The target was a translation elongation factor EFTu-like domain-containing protein, or possibly one domain of it. Its binding site was a patch of β-strands and neighbouring loops, with hydrophobic side chains among polar and charged ones.

Target sequence: MKEKEIGYVSKFFGQISVAAIEITAGKLNIGDTIHIKGHTTDFNAEIESMQVDHEPVDSVKKGDNIGVKVAHKTRRHDKVFKLVD

Starting minibinder, 68 residues: DDDAEELLYLVSFTIWDILRGKTDITIEEVKEKVREFAKEYPSPEIDKAVESAMRKLDEADEILKKRQ

Backbone model:
Amino acid sequence: MKEKEIGYVSKFFGQISVAAIEITAGKLNIGDTIHIKGHTTDFNAEIESMQVDHEPVDSVKKGDNIGVKVAHKTRRHDKVFKLVD
Amino acid sequence: DDDAEELLYLVSFTIWDILRGKTDITIEEVKEKVREFAKEYPSPEIDKAVESAMRKLDEADEILKKRQ
């Protein structure tokens, strides 16, 4: 499975398990799988829902700040990859 | 303000789950959570977020009523 780096975690809202992610490259659609990886973080998540400005969107691209529900804790600066092929 | 941002994410993700049938949580239950959040984190930023959250919840409730 190949991966492309698309961004990084800018904040984690622990009470509601939402990762705020800065998109720095590429694009992301509902149904895509991301890999979040940092010093203490290593997991995949399928994108079922994502938001820009607290509104649901179907796709995002470079320059967007997005919110994503995740099943595991993330930390600021964790890298975000999109699984491809 | 991180607390206001958190409240808005809580509401928007929960509304989305309600509208797509992923949860049995009701609009009124979400409103109760918003009121509890506002009591725990009082601030002008939270007041604005609560107003926005309640508007979104009312809009979601109208969508659900039309589905009847």

The binder met the target mainly through helix 1. Binder Y9, L10 and F13 lay against a surface that included target F13, I16 and V18, while binder D2 and E5 formed salt bridges with target K11. Both chains had an F13, so the two need keeping apart.

Every structure and every effect on binding described here was computed, not measured. Each design was made from the best one so far, the incumbent, and compared with it.

## Design 1: L8K

The helix 1 substitution L8K was predicted to be advantageous. Like leucine, lysine rested against target H54, probably using its long hydrocarbon stem while leaving its charge free to meet water. Elsewhere, binder E6 gained packing and a hydrogen bond with target Q15, and binder S12 gained a backbone hydrogen bond with target Q51. These indirect changes may explain the benefit. L8K was carried forward.

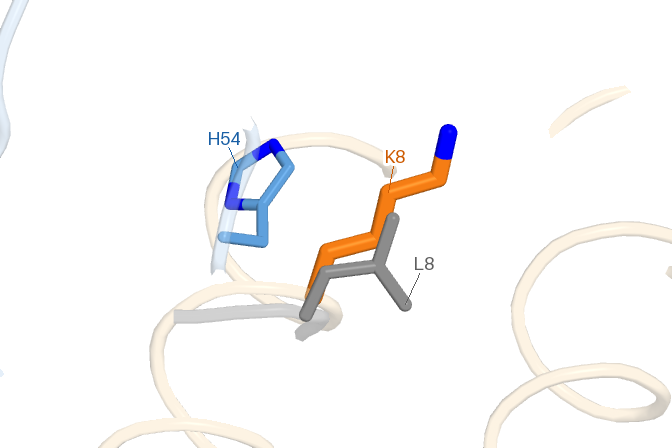
L8K beside target H54, with the old side chain in gray, the new one in orange and target residues in blue. Throughout, dashed lines are the polar contacts of just the one model drawn; the discussion ignores those that don't recur across predictions.

## Design 2: T14N and W16E

Predicted affinity rose sharply with T14N and W16E, both in helix 1. Tryptophan had simply leaned on target P56; glutamate kept that contact and added hydrogen bonds to target S49 and Q51. Binder D17 also gained a salt bridge with target K69.

Position 14 had no lasting target contact before or after, so W16E was the likelier cause, a carboxylate suiting this polar patch better than a bulky ring. Neither substitution was tested alone, however, and both entered the incumbent.

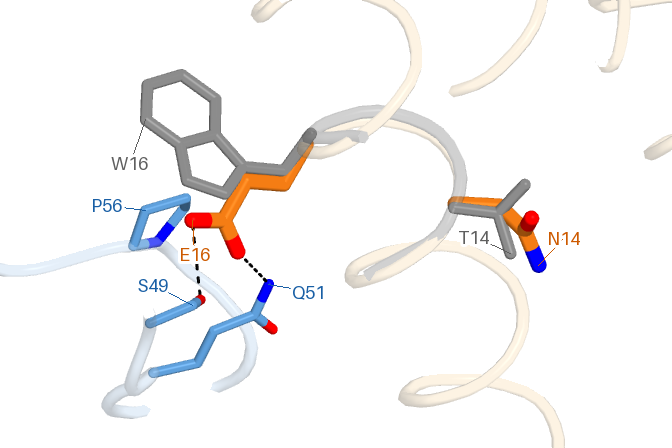
W16E and T14N, with target S49, Q51 and P56.

## Design 3: D2Q and S12T

Together, D2Q and S12T in helix 1 were predicted to be harmless, though no improvement. Glutamine gave up the salt bridge to target K11 and touched target F13 instead. Threonine, which shares serine's hydroxyl, preserved the hydrogen bonds with target Q51 and the contact with H54. Binder E6 gained a hydrogen bond to the backbone of target G14. The salt bridge from position 2 thus appeared dispensable here. The incumbent stayed.

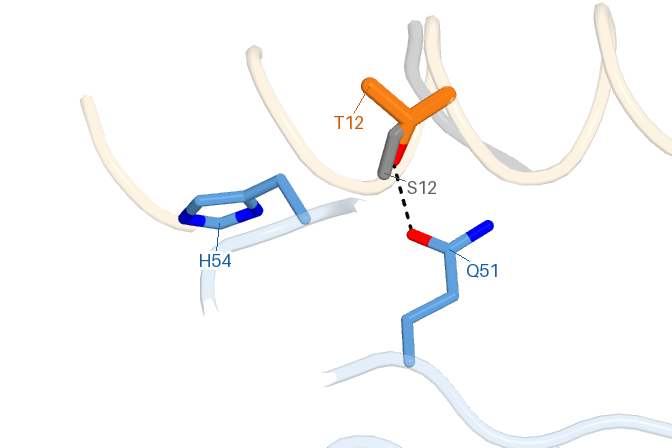
S12T, with target Q51 and H54.

## Design 4: E5F, L10V and E40H

Combining E5F and L10V in helix 1 with E40H in helix 2 was predicted to be damaging. Phenylalanine still met target F13 but could not replace glutamate's salt bridge to K11. Valine retained contact with target I16, and position 40 stayed off the interface. Among other shifts, binder E6 left target I16 and binder Y41 lost its hydrogen bond to target Q15. The missing polar contacts may have mattered, but no single substitution could be blamed, and none was kept.

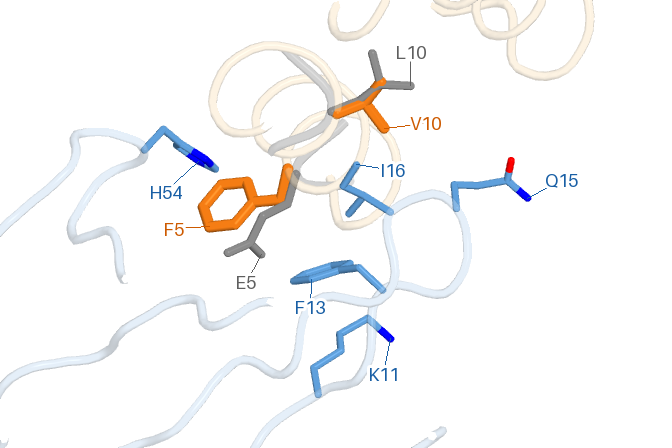
E5F and L10V, with target K11, F13, Q15, I16 and H54.

## Design 5: K56A

K56A, in helix 3, left predicted affinity essentially unchanged. This lysine had formed a salt bridge with target E55 in the starting design, but only grazed it in the incumbent. Alanine made no steady contact, suggesting that the lysine had been contributing little. The incumbent retained K56.

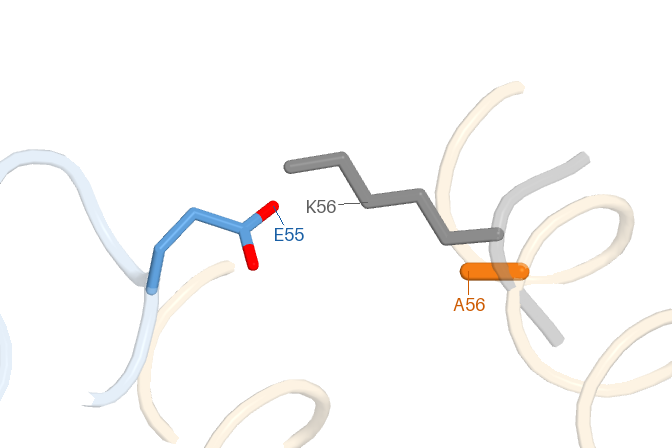
K56A, with target E55.

## Design 6: K8Y and F13I

The helix 1 pair K8Y and F13I was predicted to be severely harmful. In the incumbent, K8 touched target H54, while binder F13 spread across target V18, Q51, G67, V68 and K69. The variant could not be placed reliably on the target, so its contacts were unknown. A smaller, branched isoleucine plausibly failed to cover what the flat ring had covered, although tyrosine at position 8 may also have interfered. Both were discarded.

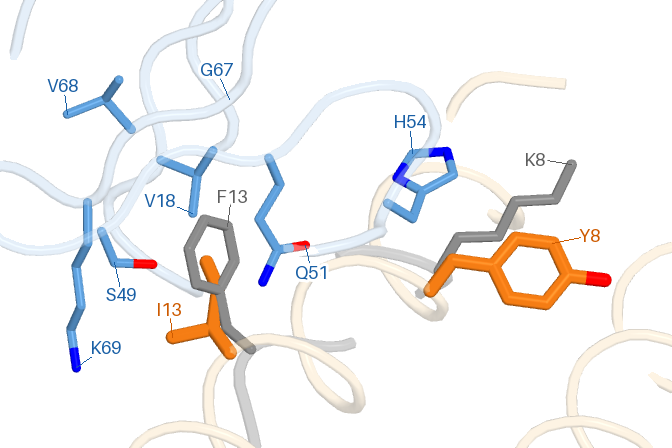
F13I and K8Y, with target V18, S49, Q51, H54, G67, V68 and K69.

## Design 7: E6M, L10F and E16D

Predicted affinity fell when helix 1 received E6M, L10F and E16D. Methionine kept the packing on target F13, Q15 and I16 but lost the hydrogen bond to the Q15 backbone; binder Y41 lost its bond to Q15 too. Phenylalanine at position 10 still met target I16. Aspartate, one methylene shorter than glutamate, touched target P56 but no longer bonded to S49 or Q51. That lost reach was a plausible cause, though not an isolated one, and the incumbent stood.

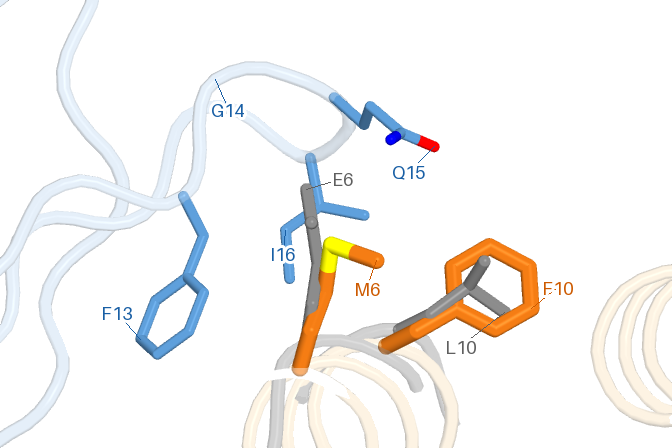
E6M and L10F, with target F13, G14, Q15 and I16.

## Design 8: E5L and F13D

E5L with F13D, both in helix 1, was predicted to be highly damaging. No trustworthy binding arrangement emerged, leaving only the old contacts to reason from. Leucine could not supply the salt bridge from binder E5 to target K11. Aspartate put a small, charged group where a ring had covered target V18 and V68, and burying a charge against nonpolar surface is usually costly. Neither substitution was retained.

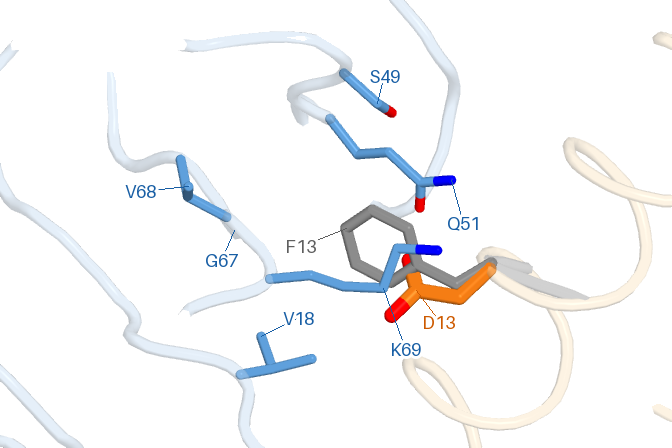
F13D, with the variant laid onto the incumbent's pose beside target V18, S49, Q51, G67, V68 and K69.

## Design 9: K8R, Y9V and K22R

K8R and Y9V in helix 1, with K22R in the following loop, were predicted to be harmful. The arginines changed little locally: R8 still touched target H54, and R22 only brushed target E48 and S49. Valine kept tyrosine's contacts with target F13 and V18 but lost H54 and G67, including the hydrogen bond to the G67 backbone. The salt bridge from binder E5 to target K11 also disappeared, as did packing on target I16. Shrinking position 9 seemed the likeliest cause, and the design was set aside.

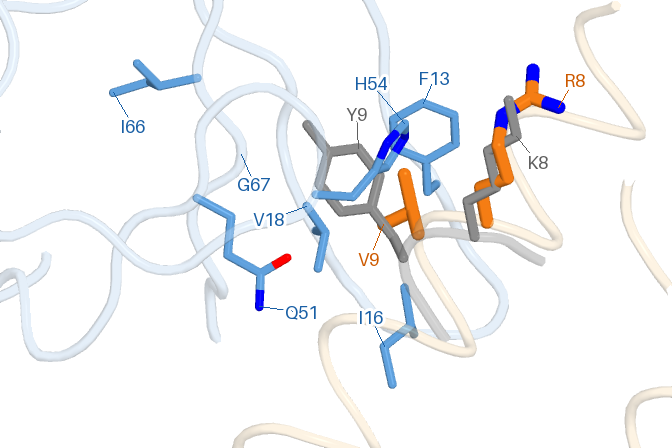
Y9V and K8R, with target F13, I16, V18, Q51, H54, I66 and G67.

## Design 10: E6L

On its own, E6L in helix 1 was predicted to be tolerated. Leucine lay against target F13, Q15 and I16 as glutamate had, while the hydrogen bonds from binder positions 6 and 41 to Q15 vanished. Packing therefore seemed able to serve at position 6 without a charge. Design 7 had lost the same bonds, which pointed toward its other changes as the source of its decline. With no gain, E6L was not adopted.

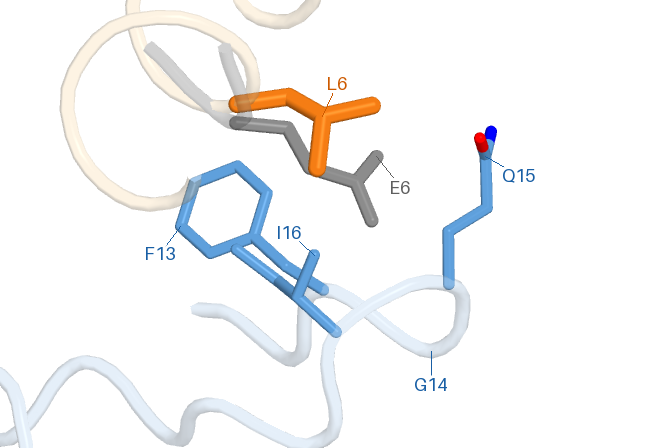
E6L, with target F13, G14, Q15 and I16.

## Design 11: K8E, S12T and E40A

Predicted affinity held steady with K8E and S12T in helix 1 and E40A in helix 2. Despite the reversed charge, position 8 still rested on target H54, suggesting that a positive charge was not what had made L8K useful. Threonine again reproduced serine's contacts with target Q51 and H54, and position 40 remained out of contact. The incumbent was unchanged.

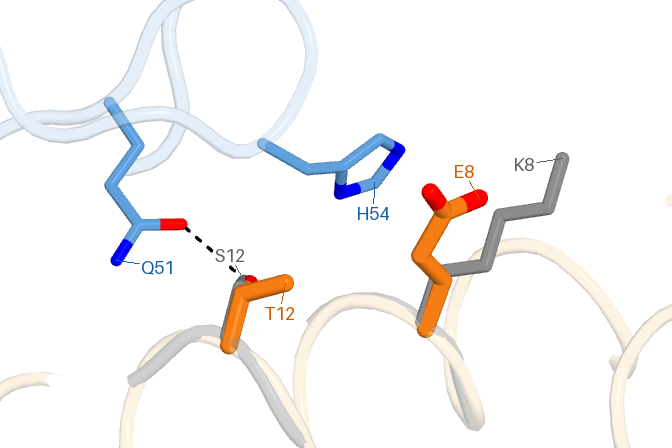
S12T and K8E, with target Q51 and H54.

## Design 12: E5D, F13V and R20M

With E5D, F13V and R20M in helix 1, predicted affinity fell steeply. The variant's placement was too uncertain for contacts to be read. Binder E5 had paired with target K11, and aspartate at least conserved its charge; binder R20 had only skimmed target E48 and P56. Suspicion therefore rested on valine, which was much smaller than the ring it replaced. This echoed designs 6 and 8, although each had changed other residues alongside binder F13. The design was rejected.

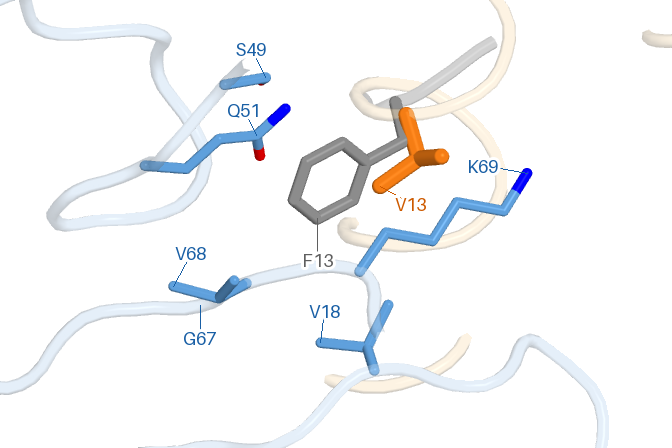
F13V, with target V18, S49, Q51, G67, V68 and K69.

## Design 13: E6R and S12Q

The helix 1 substitutions E6R and S12Q were predicted to be damaging. Arginine maintained the packing on target F13, Q15 and I16 and hydrogen-bonded to Q15. Glutamine touched target Q51 and P56 but lost serine's hydrogen bonds with Q51. Although a few contacts formed elsewhere, binder Y9 lost its bond to target G67, and binder E16 lost its hold on target Q51 and P56. The longer residue at position 12 may have crowded this polar network. Neither substitution was kept.

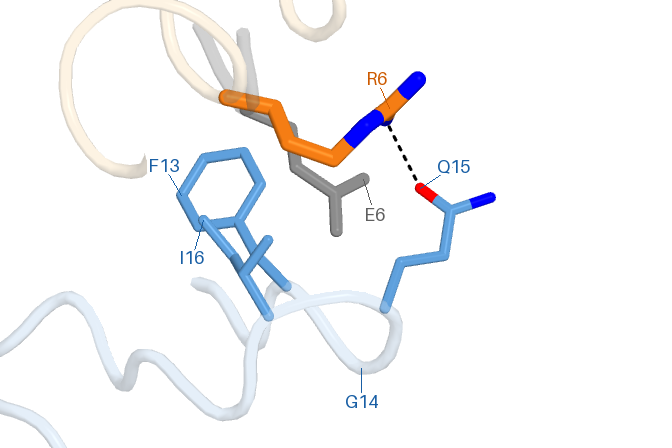
E6R, with target F13, G14, Q15 and I16.

## Design 14: Y9F

Y9F, which removed just a hydroxyl from helix 1, was predicted to be harmless. Phenylalanine lost the hydrogen bond to the backbone of target G67, but kept the packing on target F13, V18, H54 and G67 and added I16. The ring thus appeared to matter more than the hydroxyl. The variant only matched the incumbent, so tyrosine stayed.

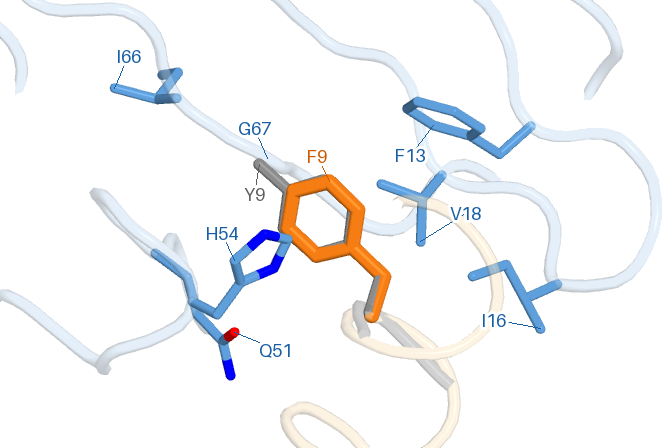
Y9F, with target F13, I16, V18, Q51, H54, I66 and G67.

## Design 15: E6Y and Y9R

Introducing E6Y and Y9R into helix 1 lowered predicted affinity. Tyrosine at position 6 kept the same packing partners and hydrogen-bonded to target Q15. Arginine at position 9 touched only target F13, abandoning V18, H54 and G67. The links from binder E5 to target K11 and from binder Y41 to target Q15 also broke. As in design 9, the result fitted a preference for an aromatic ring at position 9. The incumbent remained.

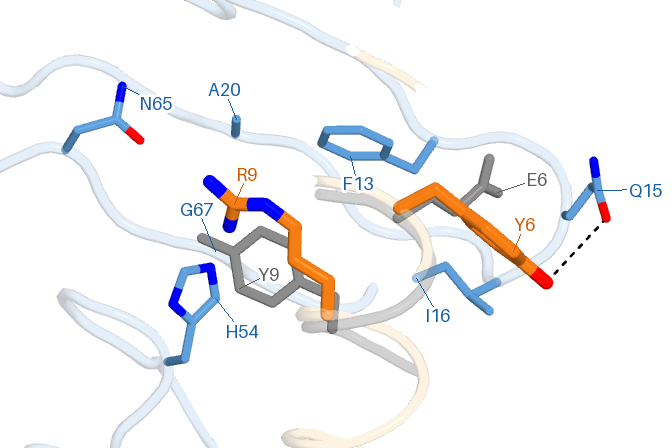
Y9R and E6Y, with target F13, Q15, I16, A20, H54, N65 and G67.

## Design 16: N14R, E40K and Y41S

N14R in helix 1, E40K in helix 2 and Y41S in the adjoining loop were together predicted to be harmful. Position 14 still made no steady target contact, and K40 scarcely reached target Q15. Serine lost tyrosine's hydrogen bond to Q15, but design 10 had shed that bond without penalty, so the contacts did not fully explain the decline. Added positive charge or altered packing within the binder might have contributed. All three were dropped.

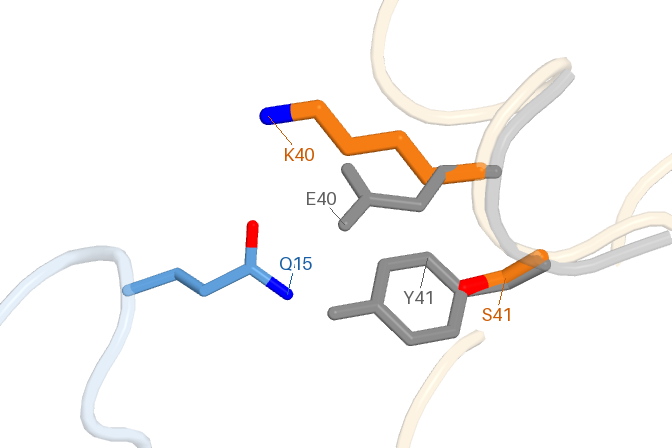
Y41S and E40K, with target Q15.

## Design 17: E32Q, F37Y and Y41H

E32Q and F37Y in helix 2, with Y41H in the adjoining loop, were predicted to be helpful. Position 32 made no steady target contact in either form. Y37 came just within reach of target Q15, and H41 traded tyrosine's hydrogen bond for a glancing contact with that residue. These contacts did not explain the gain, and no one substitution could take credit. All three were carried forward.

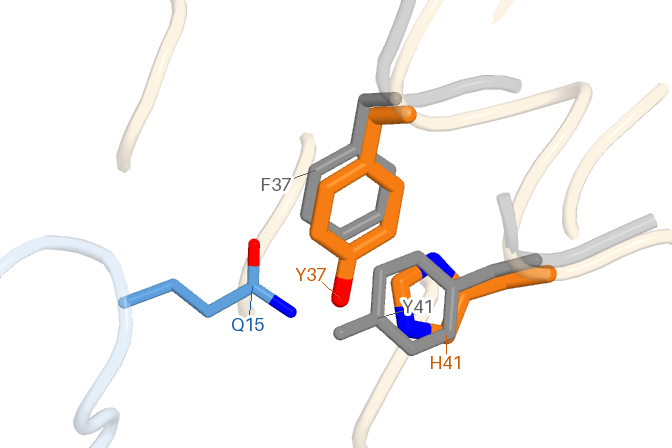
Y41H and F37Y, with target Q15.

## What the predictions favored

Design 17 was the best overall, with predicted affinity far above that of the start and a confidently modelled interface. It carried L8K, T14N, W16E, E32Q, F37Y and Y41H.

Final sequence: DDDAEELKYLVSFNIEDILRGKTDITIEEVKQKVREYAKEHPSPEIDKAVESAMRKLDEADEILKKRQ

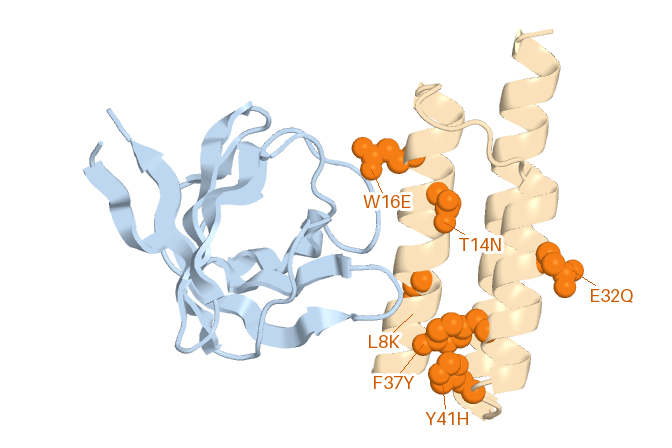
The final complex, with the target in pale blue, the binder in pale orange and side chains that differ from the start as orange spheres.

The predictions favored a helix presenting two aromatic rings to the target's strands: phenylalanine at binder position 13, over target V18, Q51 and G67 to K69, and tyrosine or phenylalanine at position 9, against target F13, V18, H54 and G67. Beside these, they favored a polar network, with serine or threonine at binder position 12 bonding to target Q51, glutamate at 16 reaching target S49 and Q51, and aspartate at 17 pairing with target K69.

The margins were more permissive. Binder position 8 did better with lysine than leucine and also accepted glutamate, position 6 accepted leucine, and D2 and K56 appeared replaceable. Glutamate at 5 and leucine at 10 were prudent to keep, though never tested alone. Changes around binder positions 32 to 41 accompanied both a gain and a loss, without a clear contact rule.

Judging from combined substitutions, the things to avoid were a longer side chain at binder position 12, a shorter acid at 16, a nonaromatic residue at 9 and, above all, loss of the ring at 13.